# A minibinder for an exposed hydrophobic helix on an FCP1 homology domain

This site posed the problem of covering a greasy surface while accommodating the polar groups along its edge. The target, an FCP1 homology domain-containing protein from Bacteria candidate phyla, presented helical leucine, isoleucine and phenylalanine side chains beside charged residues and open backbone. All structures and outcomes here were computed by a predictive model, and none was measured.

Target sequence: MIEKSKSNMRGESSRVVSFDLHDTILVFKFGRKLSEIKLLRAILYFLSNFRLFIFVYTAFCERSEQIIELMRQLKAEGNKVIILTAAYKKSAKIIYHFLRKNNITSYDQVIFRKKLSQKQGDYKIEEIIKNNISLHYDDDKTACSQINAQGRACVAVNPWYNK

Starting binder, 78 residues: GKVHLHIKPKNPKYKKLVRILVRLFKFLVKYDYGVEAHDHDDGSFYFLTLDEDDVEEKIQMFVDLLEELGADVEVEVD

Backbone model:
């Protein structure tokens, strides 16, 4: 257990750290009950490809204060902070609207999914490699397992415990 | 282009859910893309799409979802 390893390592003066958006930074307020129903999750994943649905879903999200504070701390330490979202690129205006509305400012970049047909795990792995992301935070345990299998660090979060 | 769908809900457990999803899908396509569903008397329907629209990709994703729910989906693309 080495809490000082980051501060004592000369080669790691700054890192690139990423966070998923939905149910990580902005947490759907009714998601605990909905996420426990597998069929409903599949339907919600499909619906998430529509701008109207993204608008409505995100409107019912609230800030994860723990995650937002972590993003602020990472930025203050000189790290690059990326929001890495599976939201489709045509939803970008909606996503920026809600980032502003929720006063989420401690990030350098938002990366959107560019192809509808690309699986979310494959998309995230591709972007993690391309952007040299050393650590990713995500509520999707399957995506995190895939990222970890590629030798990259992913921390699975439980958004409904205000983490 | 023209994409025609005929959906046969074969799993009685999900028959009502499939019907709800079809109505919701038509609604979302209309509001996201301005593309109307055109219903036939036999219960099938079609969309008129442009090559540059993502609608055809979303239709295929919807077909995949319905097939996971046990629906038999016939798709004809012109």
């Amino acid at each position: 257990m080495i809490e000082k390893s980051k501060s004592n390592m000369r080669g790691e003066s700054s890192r690139v750290v990423s966070f998923d958006l939905h149910d990580t930074i902005l947490v759907f307020k009714f998601g605990r009950k909905l996420s426990e129903i597998k069929l409903l999750r599949a339907i919600l994943y499909f619906l998430s490809n529509f701008r109207l649905f993204i608008f409505v879903y995100t409107a019912f999200c609230e800030r994860s204060e723990q995650i937002i504070e972590l993003m602020r701390q990472l930025k203050a330490e000189g790290n690059k902070v990326i929001i890495l979202t599976a939201a489709y690129k045509k939803s970008a205006k909606i996503i920026y609207h809600f980032l502003r509305k929720n006063n989420i400012t401690s990030y350098d970049q938002v990366i959107f999914r560019k192809k509808l047909s690309q699986k979310q795990g494959d998309y995230k792995i591709e972007e993690i490699i391309k952007n040299n992301i050393s650590l990713h935070y995500d509520d999707d345990k399957t995506a995190c397992s895939q990222i970890n299998a590629q030798g990259r660090a992913c921390v699975a979060v439980n958004p409904w415990y205000n983490k | 282009g023209k994409v025609h769908l005929h959906i046969k809900p074969k799993n009685p457990k999900y028959k009502k859910l499939v019907r709800i999803l079809v109505r919701l899908f038509k609604f979302l396509v209309k509001y996201d893309y301005g593309v109307e569903a055109h219903d036939h008397d036999d219960g099938s329907f079609y969309f008129l799409t442009l090559d540059e629209d993502d609608v055809e990709e979303k239709i295929q994703m919807f077909v995949d979802l319905l097939e996971e729910l046990g629906a038999d989906v016939e798709v004809e693309v012109d």

The binder began with two helices against the site. Helix 1 ran along the target's Leu39, Ile43, Phe46, Leu47, Phe50 and Leu52, ending near its Arg51. Helix 2 shared the target's Leu39, Ile43, Phe46 and Phe50 and extended to its Asn49, Tyr88, Lys90 and Leu116. Each variant made two swaps in the binder and was compared with the running best, initially the starting design.

## The hydrophobic stripe

The variant with L28R and L65Y came out far behind in the prediction. The binder's Leu28, on helix 1, had rested against the target's Phe50 and Leu52, and its Leu65, on helix 2, against the target's Ile43 and Phe46. The model could no longer place the binder reliably. A charge in one oily pocket and a bulky ring in the other could each have been responsible.

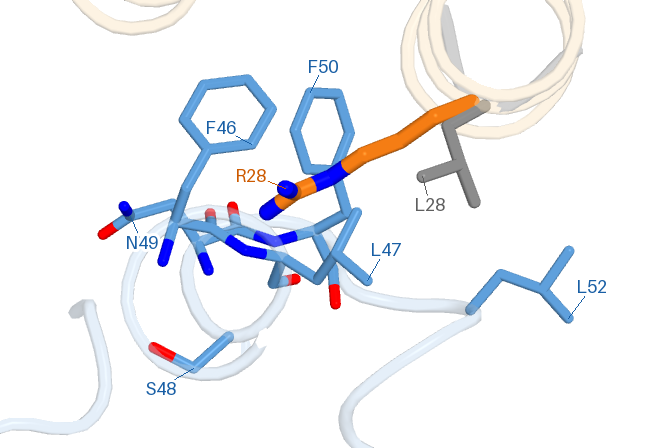
L28R near the target's Phe46, Leu47, Phe50 and Leu52, with the variant laid onto the earlier pose, the old side chain gray, the new one orange and target residues blue. In every panel, a dashed line is a polar contact in that particular model; a bond that most other predictions lack is treated as absent in the text.

L21F with E52D also underperformed badly in silico. On helix 1, the binder's Phe21 met the target's Ile43 just as leucine had, while its loop residue 52 had no lasting contact as either acid. The contacts did not explain the drop, though the ring may have fitted poorly.

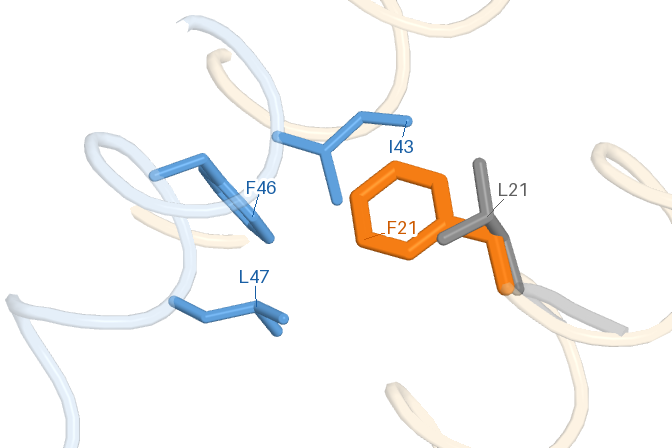
L21F beside the target's Ile43, Phe46 and Leu47.

Pairing V29T with M61K was predicted to be harmful. Binder position 29, on helix 1, only grazed the target's Phe50 with either side chain. On helix 2, Lys61 kept methionine's contact with the target's Phe46 and added a hydrogen bond to the backbone of its Leu116. It also brought a positive charge close to the target's Arg113, and that repulsion may have outweighed the new bond.

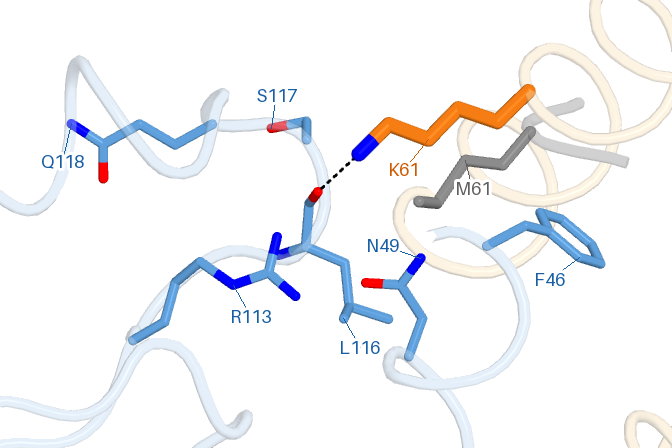
M61K among the target's Phe46, Asn49, Arg113 and Leu116.

## Helix 2 across Phe46 and Leu116

The predicted effect of E57I and L65A was strongly negative. The binder's Glu57 had leaned on the target's Leu116, and its Leu65 had covered part of the hydrophobic stripe. The variant had no dependable binding position. Alanine probably left a gap beside the target's Phe46, although a cost from isoleucine could not be excluded.

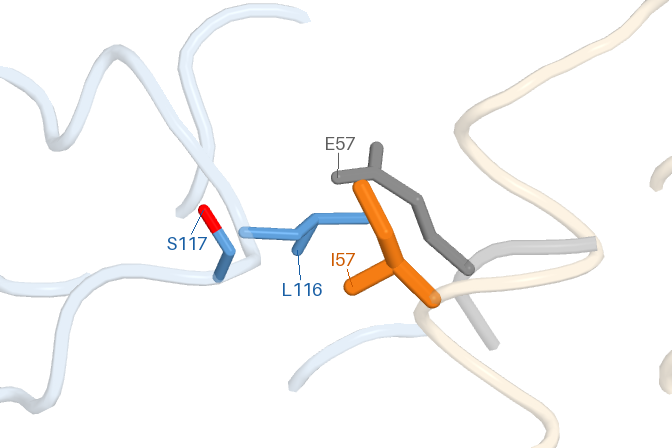
E57I next to the target's Leu116 and Ser117.

With E57V and F62M, the binder was less likely to bind, by the model. Its Val57 retained the target's Leu116 and reached Ser117, its Met62 took over phenylalanine's contact with the target's Phe46, and its Met61 newly touched the target's Asn49. These additions did not account for the decline. A flexible methionine may have supported the target's ring less well than another ring had.

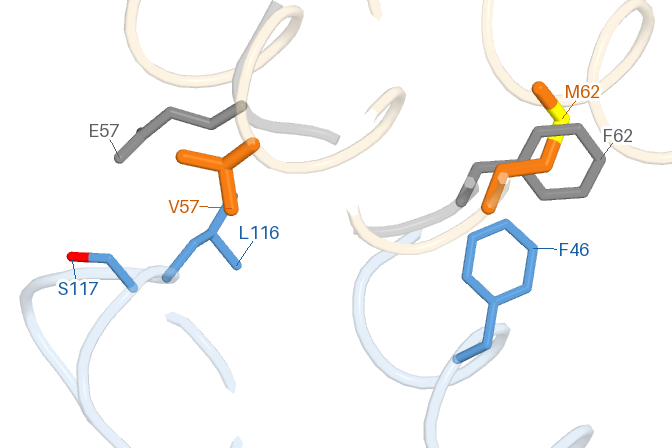
E57V and F62M with the target's Phe46, Leu116 and Ser117.

F62Y together with L69Q was predicted to be very harmful. The binder's Phe62 had sat against the target's Phe46 and its Leu69 against the target's Leu39, and afterwards the complex could not be modelled with confidence. Both swaps put polar groups at nonpolar contacts, where they would likely have lost water without gaining a partner.

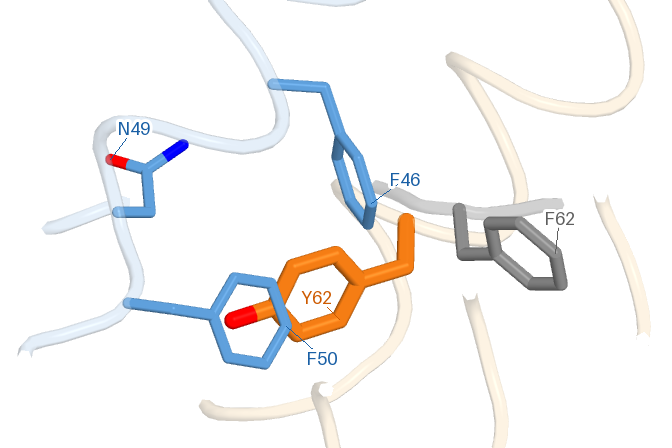
F62Y near the target's Phe46, Asn49 and Phe50, with the variant laid onto the earlier pose.

Combining D54N and F62R left the design far behind in the prediction, with no reliable docking arrangement. The binder's Asp54 had hydrogen-bonded to the target's Tyr88, touched its Leu116 and formed a salt bridge with its Lys90. Asparagine removed the charge needed for that bridge, while arginine put a charge where the binder had met the target's Phe46. Either change was a plausible cause. The starting design remained the running best.

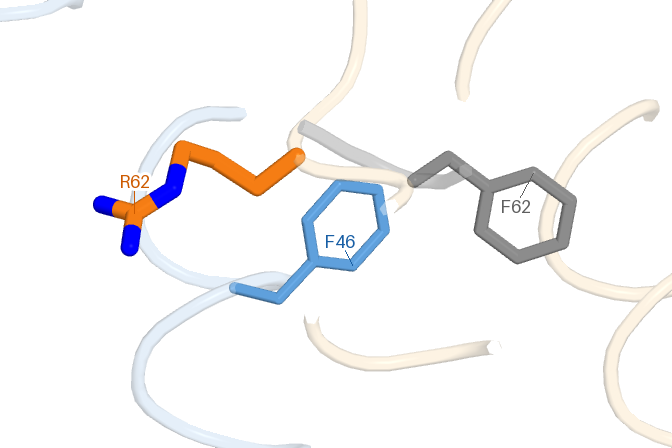
F62R beside the target's Phe46, with the variant laid onto the earlier pose.

## Around Phe50 and Leu52

The variant carrying V29I and K58H came out ahead in the prediction. The binder's Ile29 made full contact with the target's Phe50, which valine had only skimmed. On helix 2, His58 gave up lysine's hydrogen bond to the backbone of the target's Asn49 but stayed against that residue, Phe50 and Leu116. The binder's Met61 also gained contact with the target's Asn49 and Leu116. Closer packing around Phe50 was a reasonable explanation, though neither swap was tested alone. Both were carried forward in the new running best.

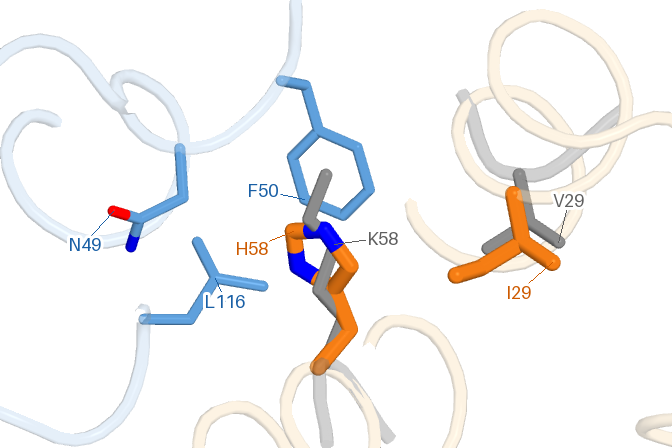
K58H and V29I around the target's Asn49, Phe50 and Leu116.

Y31K with E57Q was predicted to be harmless, leaving the result about level. On helix 1, the binder's Lys31 touched the target's Leu52 as tyrosine had, presumably through its carbon chain. In the running best, Glu57 hydrogen-bonded to the backbone of the target's Leu116; glutamine kept this bond and added one to the backbone of Ser117. Meanwhile the binder's Leu21 lost the target's Ile43, so gains and losses may have cancelled. Neither swap was kept.

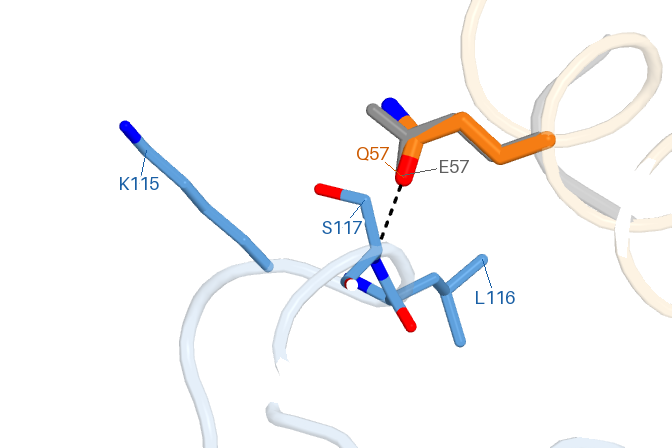
E57Q alongside the target's Lys115, Leu116 and Ser117.

Y31R and L65I together underperformed in silico. The binder's Arg31 still met the target's Leu52, and its Ile65 met the target's Ala42 and Phe46, as leucine did in the running best. The changes lay elsewhere. The binder's Asp32 gained a salt bridge with the target's Arg51 but lost its hydrogen bond to the backbone of Leu52. The binder's Leu17 and Met61 also parted from the target's Ile43 and Asn49, respectively. Isoleucine's branch near the backbone may have shifted how the helices sat.

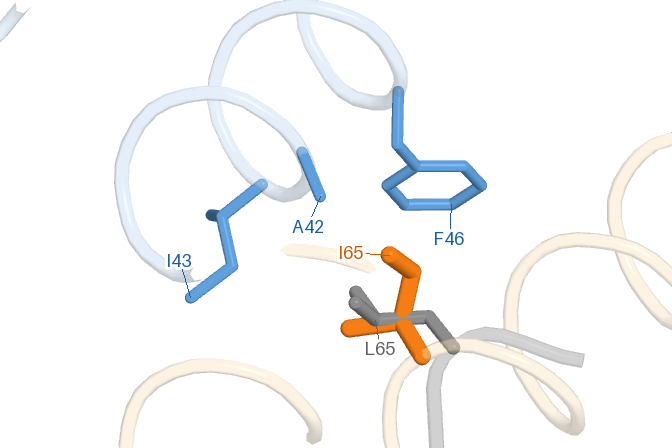
L65I facing the target's Ala42, Ile43 and Phe46.

The binder with F27I and L28W was much less likely to bind, by the model, and its placement became uncertain. Both original residues had touched the target's Leu52, with Leu28 also against Phe50. Tryptophan preserved hydrophobicity but may have been too large for that space, and isoleucine may have lacked the reach of phenylalanine.

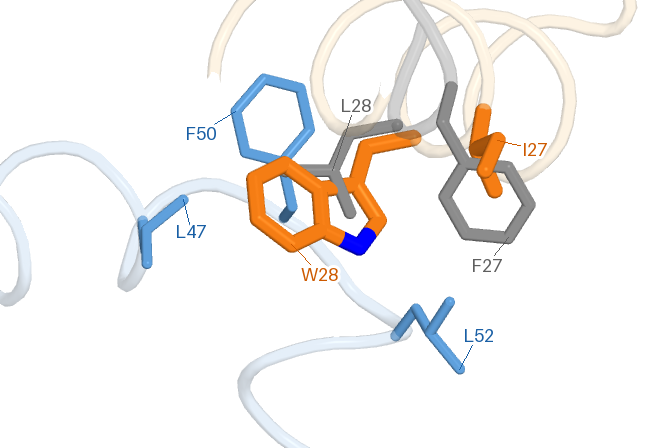
L28W and F27I near the target's Leu47, Phe50 and Leu52.

For F25Y with D32I, the predicted effect was sharply negative, and no trustworthy complex emerged. The binder's Phe25 had spanned the target's Phe46 and Phe50, where a hydroxyl could have been hard to bury. Its Asp32, on the same helix, had touched the target's Phe50 and Arg51 and hydrogen-bonded to the backbone of Arg51 and Leu52. An isoleucine side chain could not form such bonds, so the swap probably removed a polar anchor.

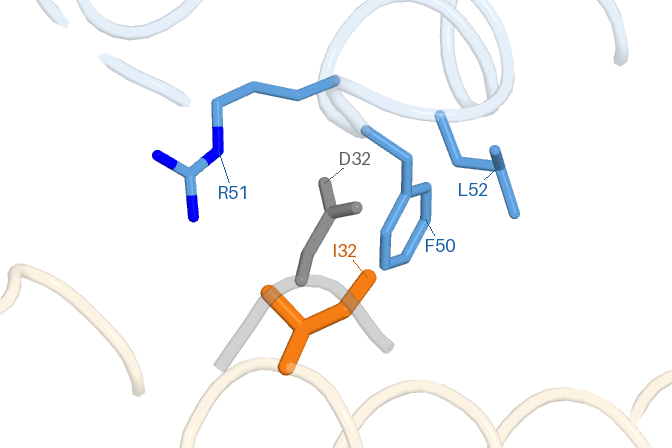
D32I at the target's Phe50, Arg51 and Leu52.

Y31A plus H58R came out behind in the prediction. The binder's Ala31 hardly reached the target's Leu52. Its Arg58 kept the target's Phe50 and Leu116 but traded close packing with Asn49 for a hydrogen bond to that residue's backbone, much like the bond the original lysine had made. The binder's Asp54 also lost touch with the target's Leu116. Packing seemed to matter more here than that bond.

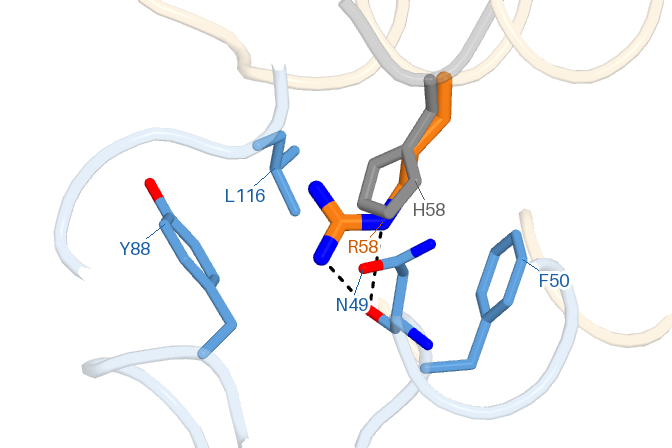
H58R among the target's Asn49, Phe50, Tyr88 and Leu116.

## The rim beside Asn49 and Ser117

M61D with E68I made essentially no difference in the prediction. The binder's Asp61 retained the target's Phe46 but lost methionine's contacts with Asn49 and Leu116. Farther along helix 2, Glu68 had brushed the target's Ala42, and isoleucine found no regular partner. Position 61 apparently tolerated a polar residue, perhaps aided here by an opposite charge on the target's Arg113, although no salt bridge appeared. The running best stood.

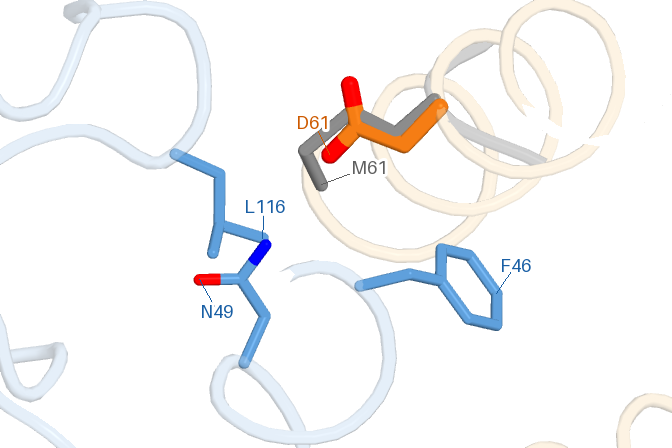
M61D near the target's Phe46, Asn49 and Leu116.

E57T with M61Q outperformed the running best in silico. The binder's Thr57 gave up glutamate's backbone hydrogen bond but lay against the target's Leu116 and Ser117. Its Gln61 stayed on the target's Phe46 while hydrogen-bonding to Asn49 and to the backbone of Leu116. A neutral amide plausibly suited this rim by linking polar groups without lysine's repulsion, though the benefit could not be divided between the swaps. Both were kept.

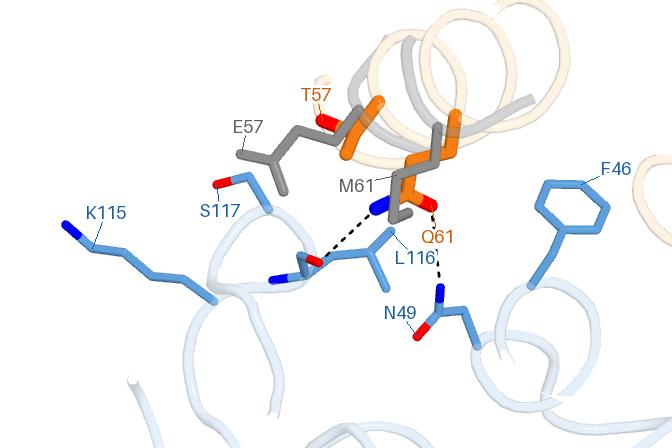
M61Q and E57T with the target's Phe46, Asn49, Leu116 and Ser117.

## The whole interface

The best design overall carried V29I, E57T, K58H and M61Q. It came out far ahead of the start in the prediction, with a confidently modelled interface in which the binder's unchanged Glu52 also formed a salt bridge with the target's Lys90.

Final binder: GKVHLHIKPKNPKYKKLVRILVRLFKFLIKYDYGVEAHDHDDGSFYFLTLDEDDVETHIQQFVDLLEELGADVEVEVD

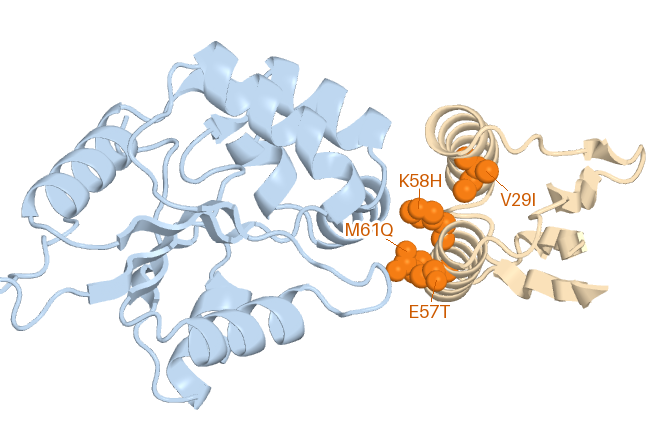
The whole final complex, with the target pale blue, the binder pale orange and side chains that differ from the start as orange spheres.

The predictions favored a closely fitted nonpolar face over the target's stripe from Leu39 to Leu52. On the binder, that meant leucines at 21, 28, 65 and 69, phenylalanines at 25, 27 and 62, isoleucine at 29 to reach the target's Phe50, and a side chain at 31 long enough to meet its Leu52. At the edges, they favored keeping the binder's Asp32 against the backbone of the target's Arg51 and Leu52, and its Asp54 against the target's Tyr88 and Lys90. Toward the target's Asn49, Leu116 and Ser117, they preferred moderately sized polar residues: Thr57, His58 and Gln61.

Because every swap came with a partner, these preferences remained inferences. The changes to avoid, by the model, were charges, hydroxyls or marked size changes in the hydrophobic core, loss of either anchoring aspartate, and a positive charge at binder position 61 near the target's Arg113.